Designing a minibinder against a Bacillaceae heavy-metal-associated domain

The starting design is an 83-residue minibinder that rests two helices and two loops against its target, a heavy-metal-associated domain-containing protein from Bacillaceae.

Target sequence: MLTRRRIKLEKRVVKLEGMTNEQDAVKIQSALNDVWGVRQVHVSLQKQLATLSFNEDAASYEDFLQAIKDTGFTIETSNQ

Starting design: SPKEKLADAFERYMNELARELRRKYRIYRLPEEYMKRKIREFARKYGVSEEVRRRLERLAERYAGESNLDDFLDEAREIIERA

In silico complex, binder last:
Amino acid sequence: MLTRRRIKLEKRVVKLEGMTNEQDAVKIQSALNDVWGVRQVHVSLQKQLATLSFNEDAASYEDFLQAIKDTGFTIETSNQ
Amino acid sequence: SPKEKLADAFERYMNELARELRRKYRIYRLPEEYMKRKIREFARKYGVSEEVRRRLERLAERYAGESNLDDFLDEAREIIERA
């Protein structure tokens, strides 16, 4: 009997600052793809944002923020 | 079912390990020998059969170093539930 897992995906948008070229976007995309639980990553240089989907049982939004910070890029903090 | 609960426990165990390595050590991918050691610890704690343990360790060899663990966990669930 084959049982398939149900995965509860969370979708989030990260606002970024300071991407100036496609190499920056590739670097951020690579960092986000390294987080366990990630499913899809799209980084837009034009919009200065990244769109993520991920398995919320494996990772949280903060894990992706930390991965970006580890690359040296600044994350726009929009709210307190 | 007992096998479904065991598979659920294994999934939580592996996800927690991945989060710990990432958050404490900035290790974003599970090393093979770390995965195998943790599988042996899980098997000891939950009384997992030698055959199931061995199959899980072989699975870990195939998926070590991957960032997306969903396929690993899908196959692990099959191994546990079909044992």
């Amino acid at each position: 009997m084959l049982t398939r897992r149900r995965i509860k995906l969370e979708k989030r948008v990260v606002k970024l600052e300071g991407m100036t070229n496609e190499q920056d976007a590739v670097k951020i995309q690579s960092a986000l793809n390294d987080v366990w639980g990630v499913r899809q990553v799209h980084v837009s240089l034009q919009k200065q944002l990244a769109t993520l989907s991920f398995n919320e049982d494996a990772a949280s939004y903060e894990d992706f923020l930390q991965a970006i910070k580890d690359t040296g890029f600044t994350i726009e903090t929009s709210n307190q | 079912s007992p096998k479904e609960k065991l598979a659920d426990a294994f999934e939580r165990y592996m996800n927690e390990l991945a989060r710990e390595l990432r958050r404490k050590y900035r290790i974003y991918r599970l090393p093979e020998e770390y995965m195998k050691r943790k599988i042996r610890e899980f098997a000891r704690k939950y009384g997992v059969s030698e055959e199931v343990r061995r199959r899980l360790e072989r699975l870990a060899e195939r998926y070590a170093g991957e960032s997306n663990l969903d396929d690993f966990l899908d196959e692990a669930r099959e191994i546990i539930e079909r044992a």

Binder residues A18, L30 and L69 gather around the target's W36. Along helix 1, binder R19, R22 and R23 reach the target between D57 and D63, while the loop residues R26, Y28 and R29 meet target D34, V35, Q66, A67 and D70. Helix 4 faces target R5 and R39. Both chains have a D70, so watch which is meant. All structures and outcomes here are computational predictions, not measurements.

Each step mutates the running best, which at first is the starting design.

Step 1. The mutation L30V shortens a binder loop residue that packs against target W36. Compared with the starting design, the variant is predicted to bind far better. Valine still touches W36, and binder N15 gains a hydrogen bond to that tryptophan. The smaller side chain may let the ring settle into a better position in this setting. L30V is carried forward.

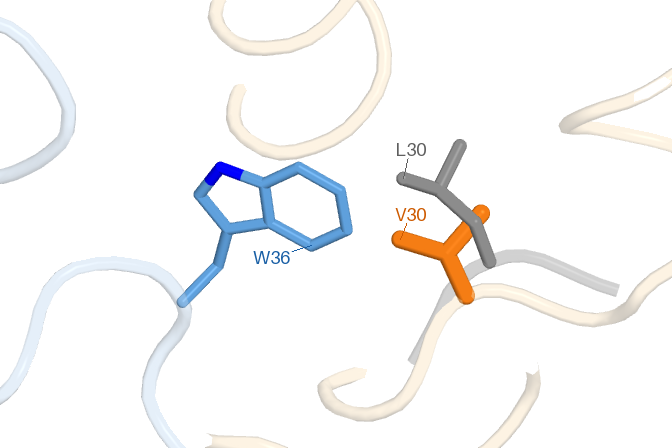
Binder L30V beside target W36, with the old side chain in gray, the new one in orange and the target in blue. Each close-up shows one of several predicted models, with close polar atoms joined by dashes; the text goes by what most predictions agree on, which may be fewer bonds.

Step 2. E78Y places an aromatic ring on binder helix 4, where the glutamate only grazes target L2. With it in place, predicted binding is about the same as for the running best. The tyrosine finds no lasting contact, which suggests that this position lies outside the useful interface. E78 stays.

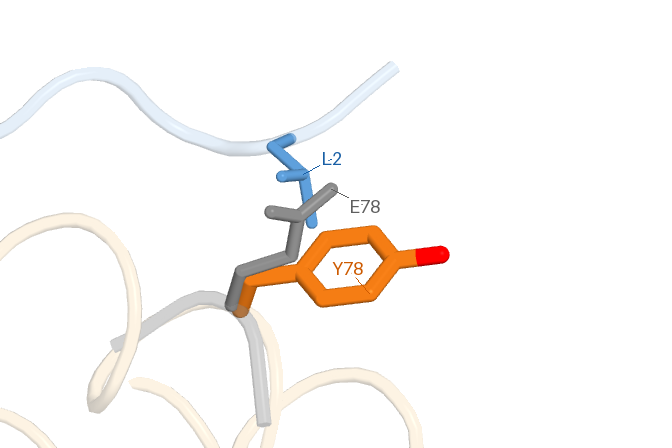
Binder E78Y with target L2.

Step 3. L69A trims a helix 4 leucine that also lies against target W36. Per the model, this probably raises affinity. Alanine keeps the contact, and binder D70 now packs against target R39. A methyl group seems sufficient here, and shedding bulk may let the helix sit closer. L69A joins L30V in the running best.

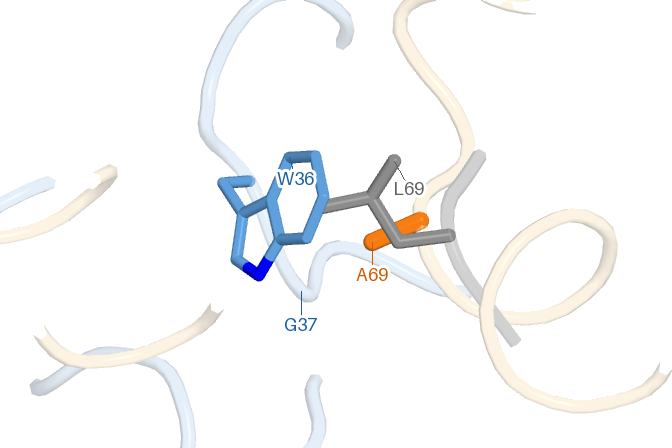
Binder L69A with target W36 and G37.

Step 4. R22G and D70E are made together. Binder R22, on helix 1, touches target V35, hydrogen-bonds to the A58 backbone and forms a salt bridge with D63. Binder D70, on helix 4, pairs with target R5 and R39. Against the running best, the variant is predicted to bind about equally. Glycine gives up the arginine's contacts, while the longer glutamate keeps both salt bridges and also reaches target G37 and N55. A gain may be offsetting a loss, but the pair cannot be separated. Neither is kept.

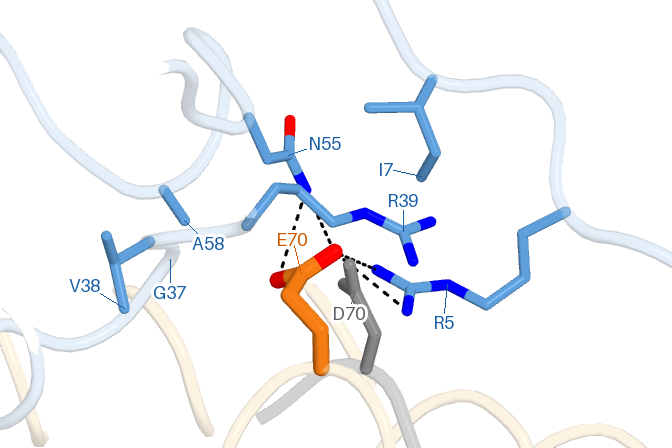
Binder D70E with nearby target residues, including R5, G37, R39 and N55.

Step 5. K38R swaps one positive side chain for another on binder helix 2, at a position with no stable target contact. Modelled binding holds steady. The arginine does not reach the target either, and small contact shifts elsewhere have no evident net effect. K38 is retained.

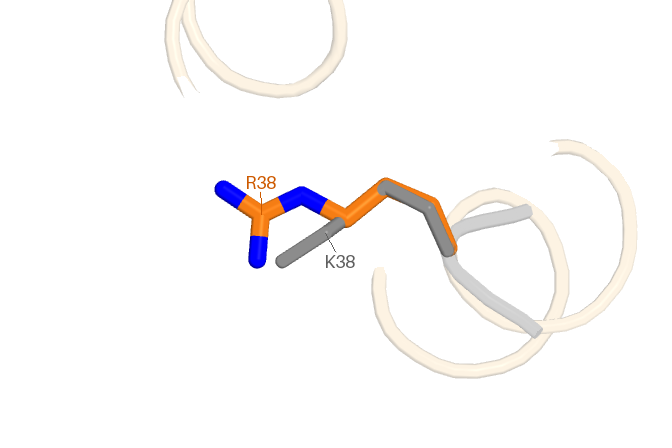
Binder K38R, with no target residue near enough to draw.

Step 6. R23M and R26K replace two binder arginines. R23, on helix 1, hydrogen-bonds to target S60 and pairs with D63; R26, in the following loop, lies against target Q66 and pairs with target D70. With both applied, binding is expected to go down. Methionine makes no lasting contact, and lysine keeps the salt bridge but leaves Q66. Binder M14 and L73 also lose touch with target W36. Removing a positive charge beside an acidic surface is a plausible cause, though either mutation could be responsible. Both are dropped.

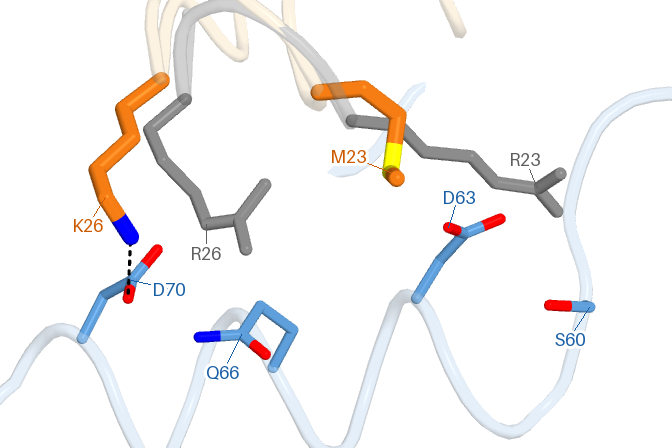
Binder R23M and R26K with target S60, D63, Q66 and D70.

Step 7. D8E lengthens an acidic residue on binder helix 1 that has no regular contact with the target. The variant's predicted binding is judged equivalent to that of the running best. Glutamate likewise stays clear of the target, so the extra methylene probably has little to act on. The running best is unchanged.

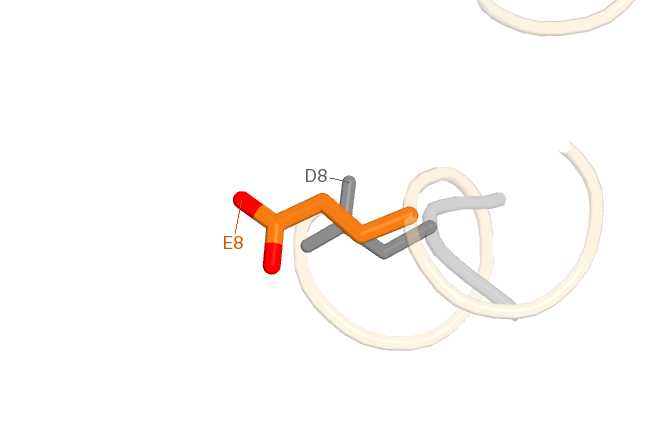
Binder D8E, with no target residue within drawing range.

Step 8. S67Y comes with E81D. Binder S67, in a loop, hydrogen-bonds to the backbone of target N33 and touches D34, whereas E81, on helix 4, has no stable partner. With the pair in place, computed binding roughly matches the running best. Tyrosine keeps the D34 contact without the hydrogen bond, and D81 stays off the interface. That bond may be worth little, or the ring may compensate for it. Neither mutation is adopted.

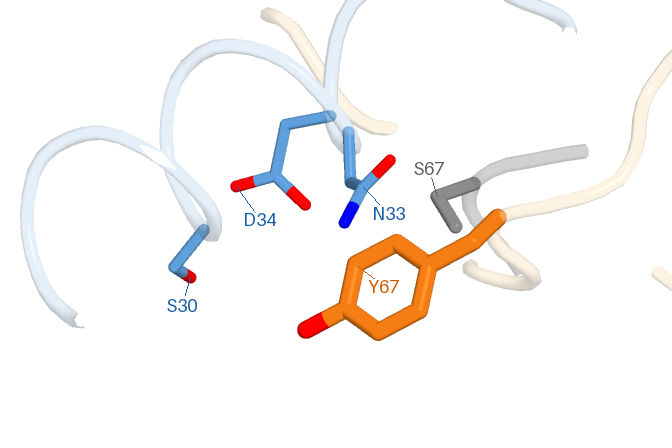
Binder S67Y with target S30, N33 and D34.

Step 9. E11M and A18Y both alter binder helix 1, where E11 forms a salt bridge with target R5 and A18 touches target W36. Per the model, the pair probably leaves affinity about where it was. Methionine lets go of R5, as does the salt bridge from binder D70. Tyrosine packs on W36, while binder M14 and V30 lose contact with it. New hydrogen bonds to target G37, N55 and D57 may balance these losses. Neither change is carried forward.

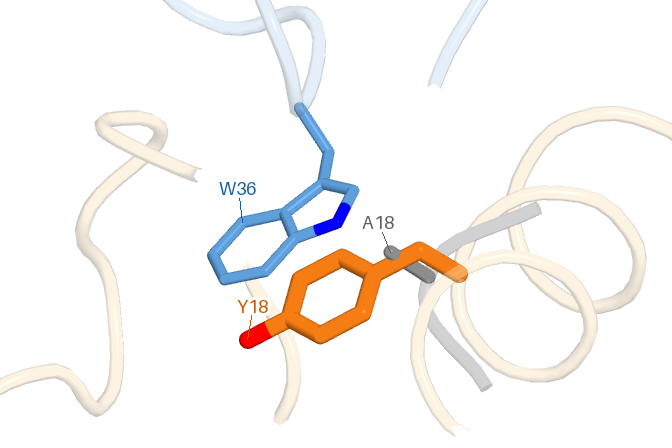
Binder A18Y beside target W36.

Step 10. D8E returns, now with V30L, which restores the original loop leucine. Binder D8 is away from the interface, and V30 touches target W36. Set against the running best, this variant is predicted to bind more tightly. Leucine packs on W36, binder N15 engages target D57, and binder R22 shifts from target V35 to A59. Since D8E alone made little difference in step 7, the leucine is the likelier cause. The contrast with step 1 suggests that neighbors matter: with L69 reduced to alanine, there may be room for a larger residue at 30. The running best now carries D8E and L69A.

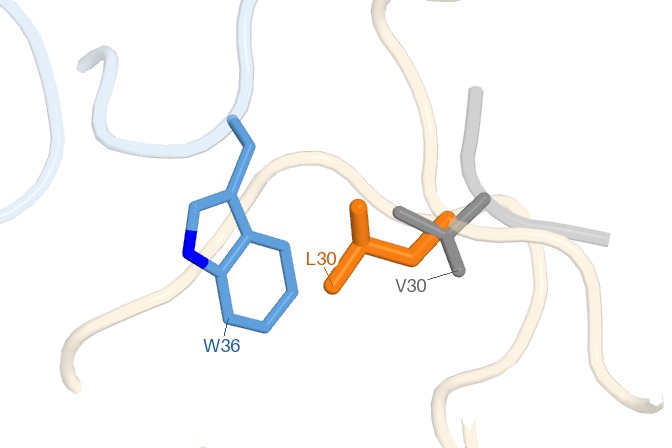
Binder V30L beside target W36.

Step 11. L30K puts a charged side chain in place of the binder leucine lying against target W36. Binding drops sharply, per the model. Lysine still touches the ring, but binder Y28 loses its backbone hydrogen bond with W36, and the N15 and R22 contacts rearrange. Salt bridges gained elsewhere do not make up for this. The likely cost is an ammonium group held in a nonpolar spot, partly cut off from water. L30 stays.

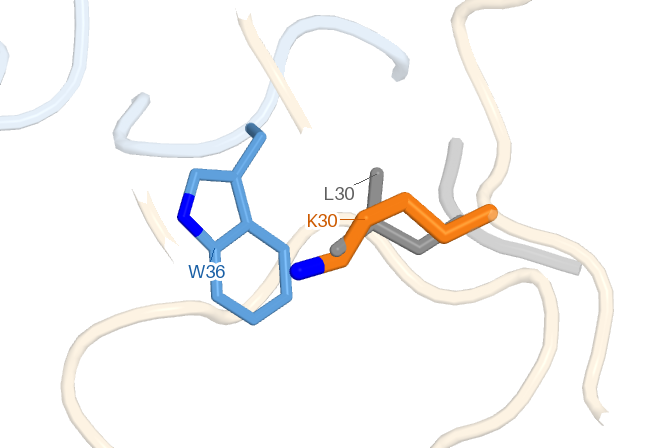
Binder L30K beside target W36.

Step 12. N15H and R22L are combined on binder helix 1. N15 hydrogen-bonds to target W36 and the D57 backbone and packs on D57 and A58. R22 bonds to the target's A58 backbone, touches A59 and pairs with D63. If both are applied, predicted binding goes down steeply. Histidine preserves the asparagine's contacts except the D57 hydrogen bond. Leucine touches target V35 and D63 but can supply neither a charge nor a side-chain hydrogen bond. These polar losses probably matter, though their shares are unknown. Both mutations are discarded.

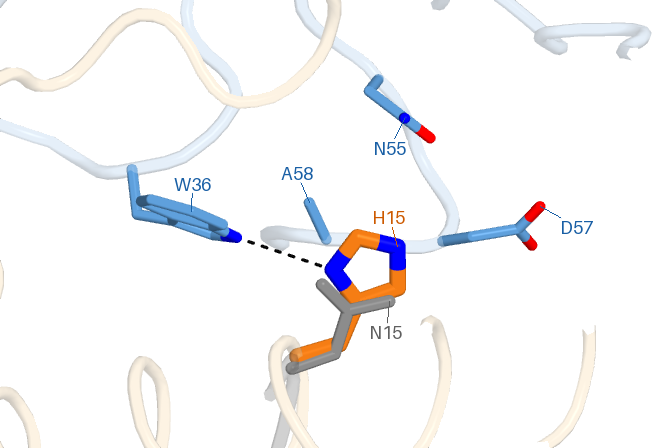
Binder N15H with target W36, N55, D57 and A58.

Step 13. R22Y changes that binder arginine alone, replacing the partner of target A58, A59 and D63. The variant's computed binding is judged far worse than that of the running best. Tyrosine hydrogen-bonds to the backbone of target D63 and A67 and packs on D63 and Q66, but the salt bridge is gone. Binder Y28 also loses its hold on target V35 and the W36 backbone. The ring may be disturbing its neighbor as well as removing a useful charge. R22 is retained.

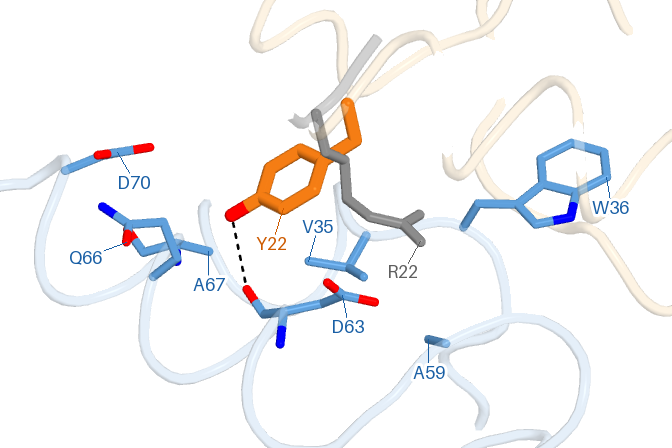
Binder R22Y with nearby target residues, including V35, W36, D63, Q66 and A67.

Step 14. R22N offers a short, neutral, polar side chain where the binder's arginine reaches target A58, A59 and D63. With it in place, predicted binding is much weaker. Asparagine only brushes D63, so polarity alone seems insufficient without length and charge. Glycine was tolerated here in step 4, but that was in an earlier design and alongside D70E, which may have compensated. R22N is set aside.

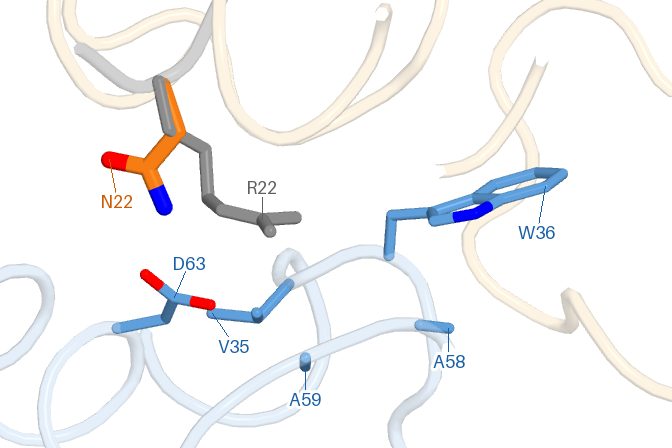
Binder R22N with target V35, W36, A58, A59 and D63.

Step 15. L30P is paired with D70E. Binder L30 packs on target W36, and binder D70 now pairs with target R39 and hydrogen-bonds to N55. Per the model, affinity probably changes little. Proline maintains a nonpolar contact with W36. Glutamate moves the salt bridge to target R5 and packs on G37, R39 and N55, while binder N15 loses target D57. Both mutations may be harmless, or their effects may cancel. The running best stands.

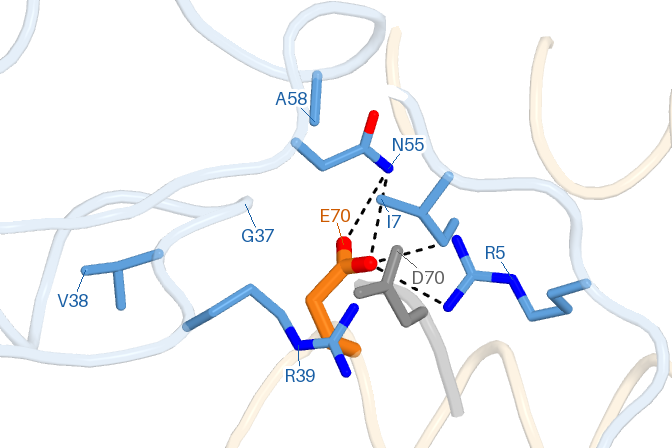
Binder D70E with surrounding target residues, including R5, G37, R39 and N55.

Step 16. L73W enlarges a binder helix 4 residue that, in the running best, has no steady target contact. Of the two designs, the variant is predicted to bind more weakly. The new tryptophan reaches target W36, but binder N15 no longer packs on target D57, nor binder S67 on target D34. The bulky ring may win its own contact by nudging the rest of the interface out of place. L73 stays.

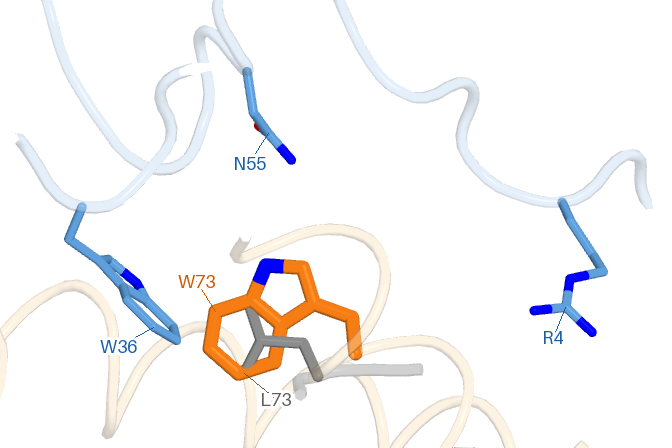
Binder L73W with target R4, W36 and N55.

Step 17. E4D shortens an acidic residue near the start of binder helix 1 that has no lasting partner on the target. Binding stays level, per the model. Aspartate keeps the charge and also makes no stable contact, which probably explains the indifference. E4D is not kept.

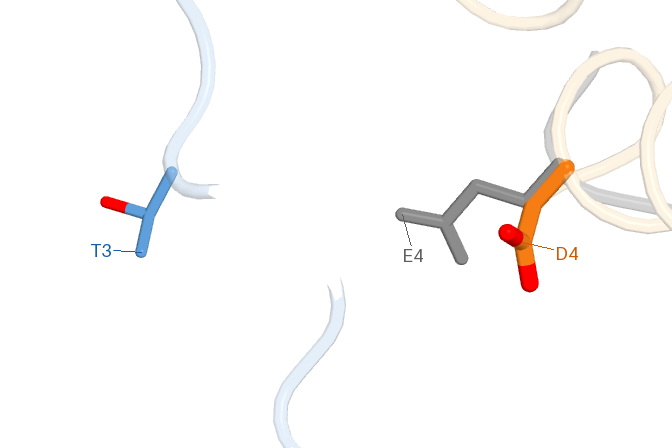
Binder E4D with target T3.

The best design overall is the one from step 10, which differs from the start only by D8E and L69A. It is predicted to bind far better than the starting design, and its interface is modelled with confidence.

Final design: SPKEKLAEAFERYMNELARELRRKYRIYRLPEEYMKRKIREFARKYGVSEEVRRRLERLAERYAGESNADDFLDEAREIIERA

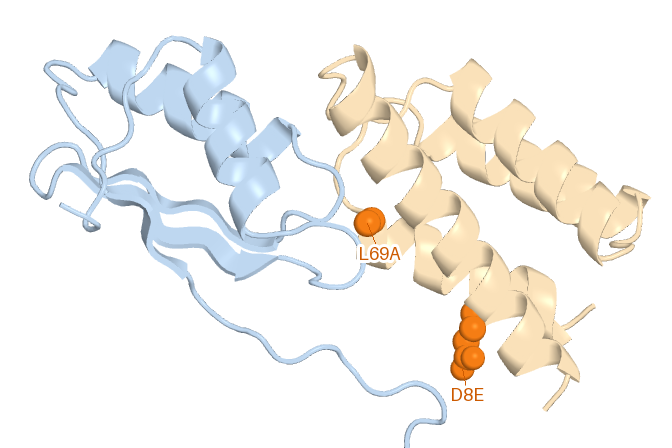
The final complex, with the target in pale blue, the binder in pale orange and the side chains that differ from the start as orange spheres.

What does this target want from a binder? The predictions favor a snug, nonpolar surround for target W36, supplied by binder A18, L30, A69 and F72, with N15 hydrogen-bonding to the ring and the target's D57 backbone. Alanine is preferred over leucine at binder position 69. Position 30 favors a nonpolar residue whose best size appears to depend on its neighbors. Avoid lysine there, and avoid tryptophan at 73.

Beside this core, the predictions favor a long, positive side chain facing target D63. Keep arginine at binder position 22, where tyrosine and asparagine are costly, and keep R23 and R26, whose joint replacement lowers predicted binding. Binder Y28 and R29 hold the target's D34 to W36 stretch, though neither was varied. An acidic residue at binder position 70 suits target R39 and N55, with no demonstrated advantage for glutamate. The changes tried at binder positions 4, 8, 38, 78 and 81, off the interface, show no clear predicted benefit of their own.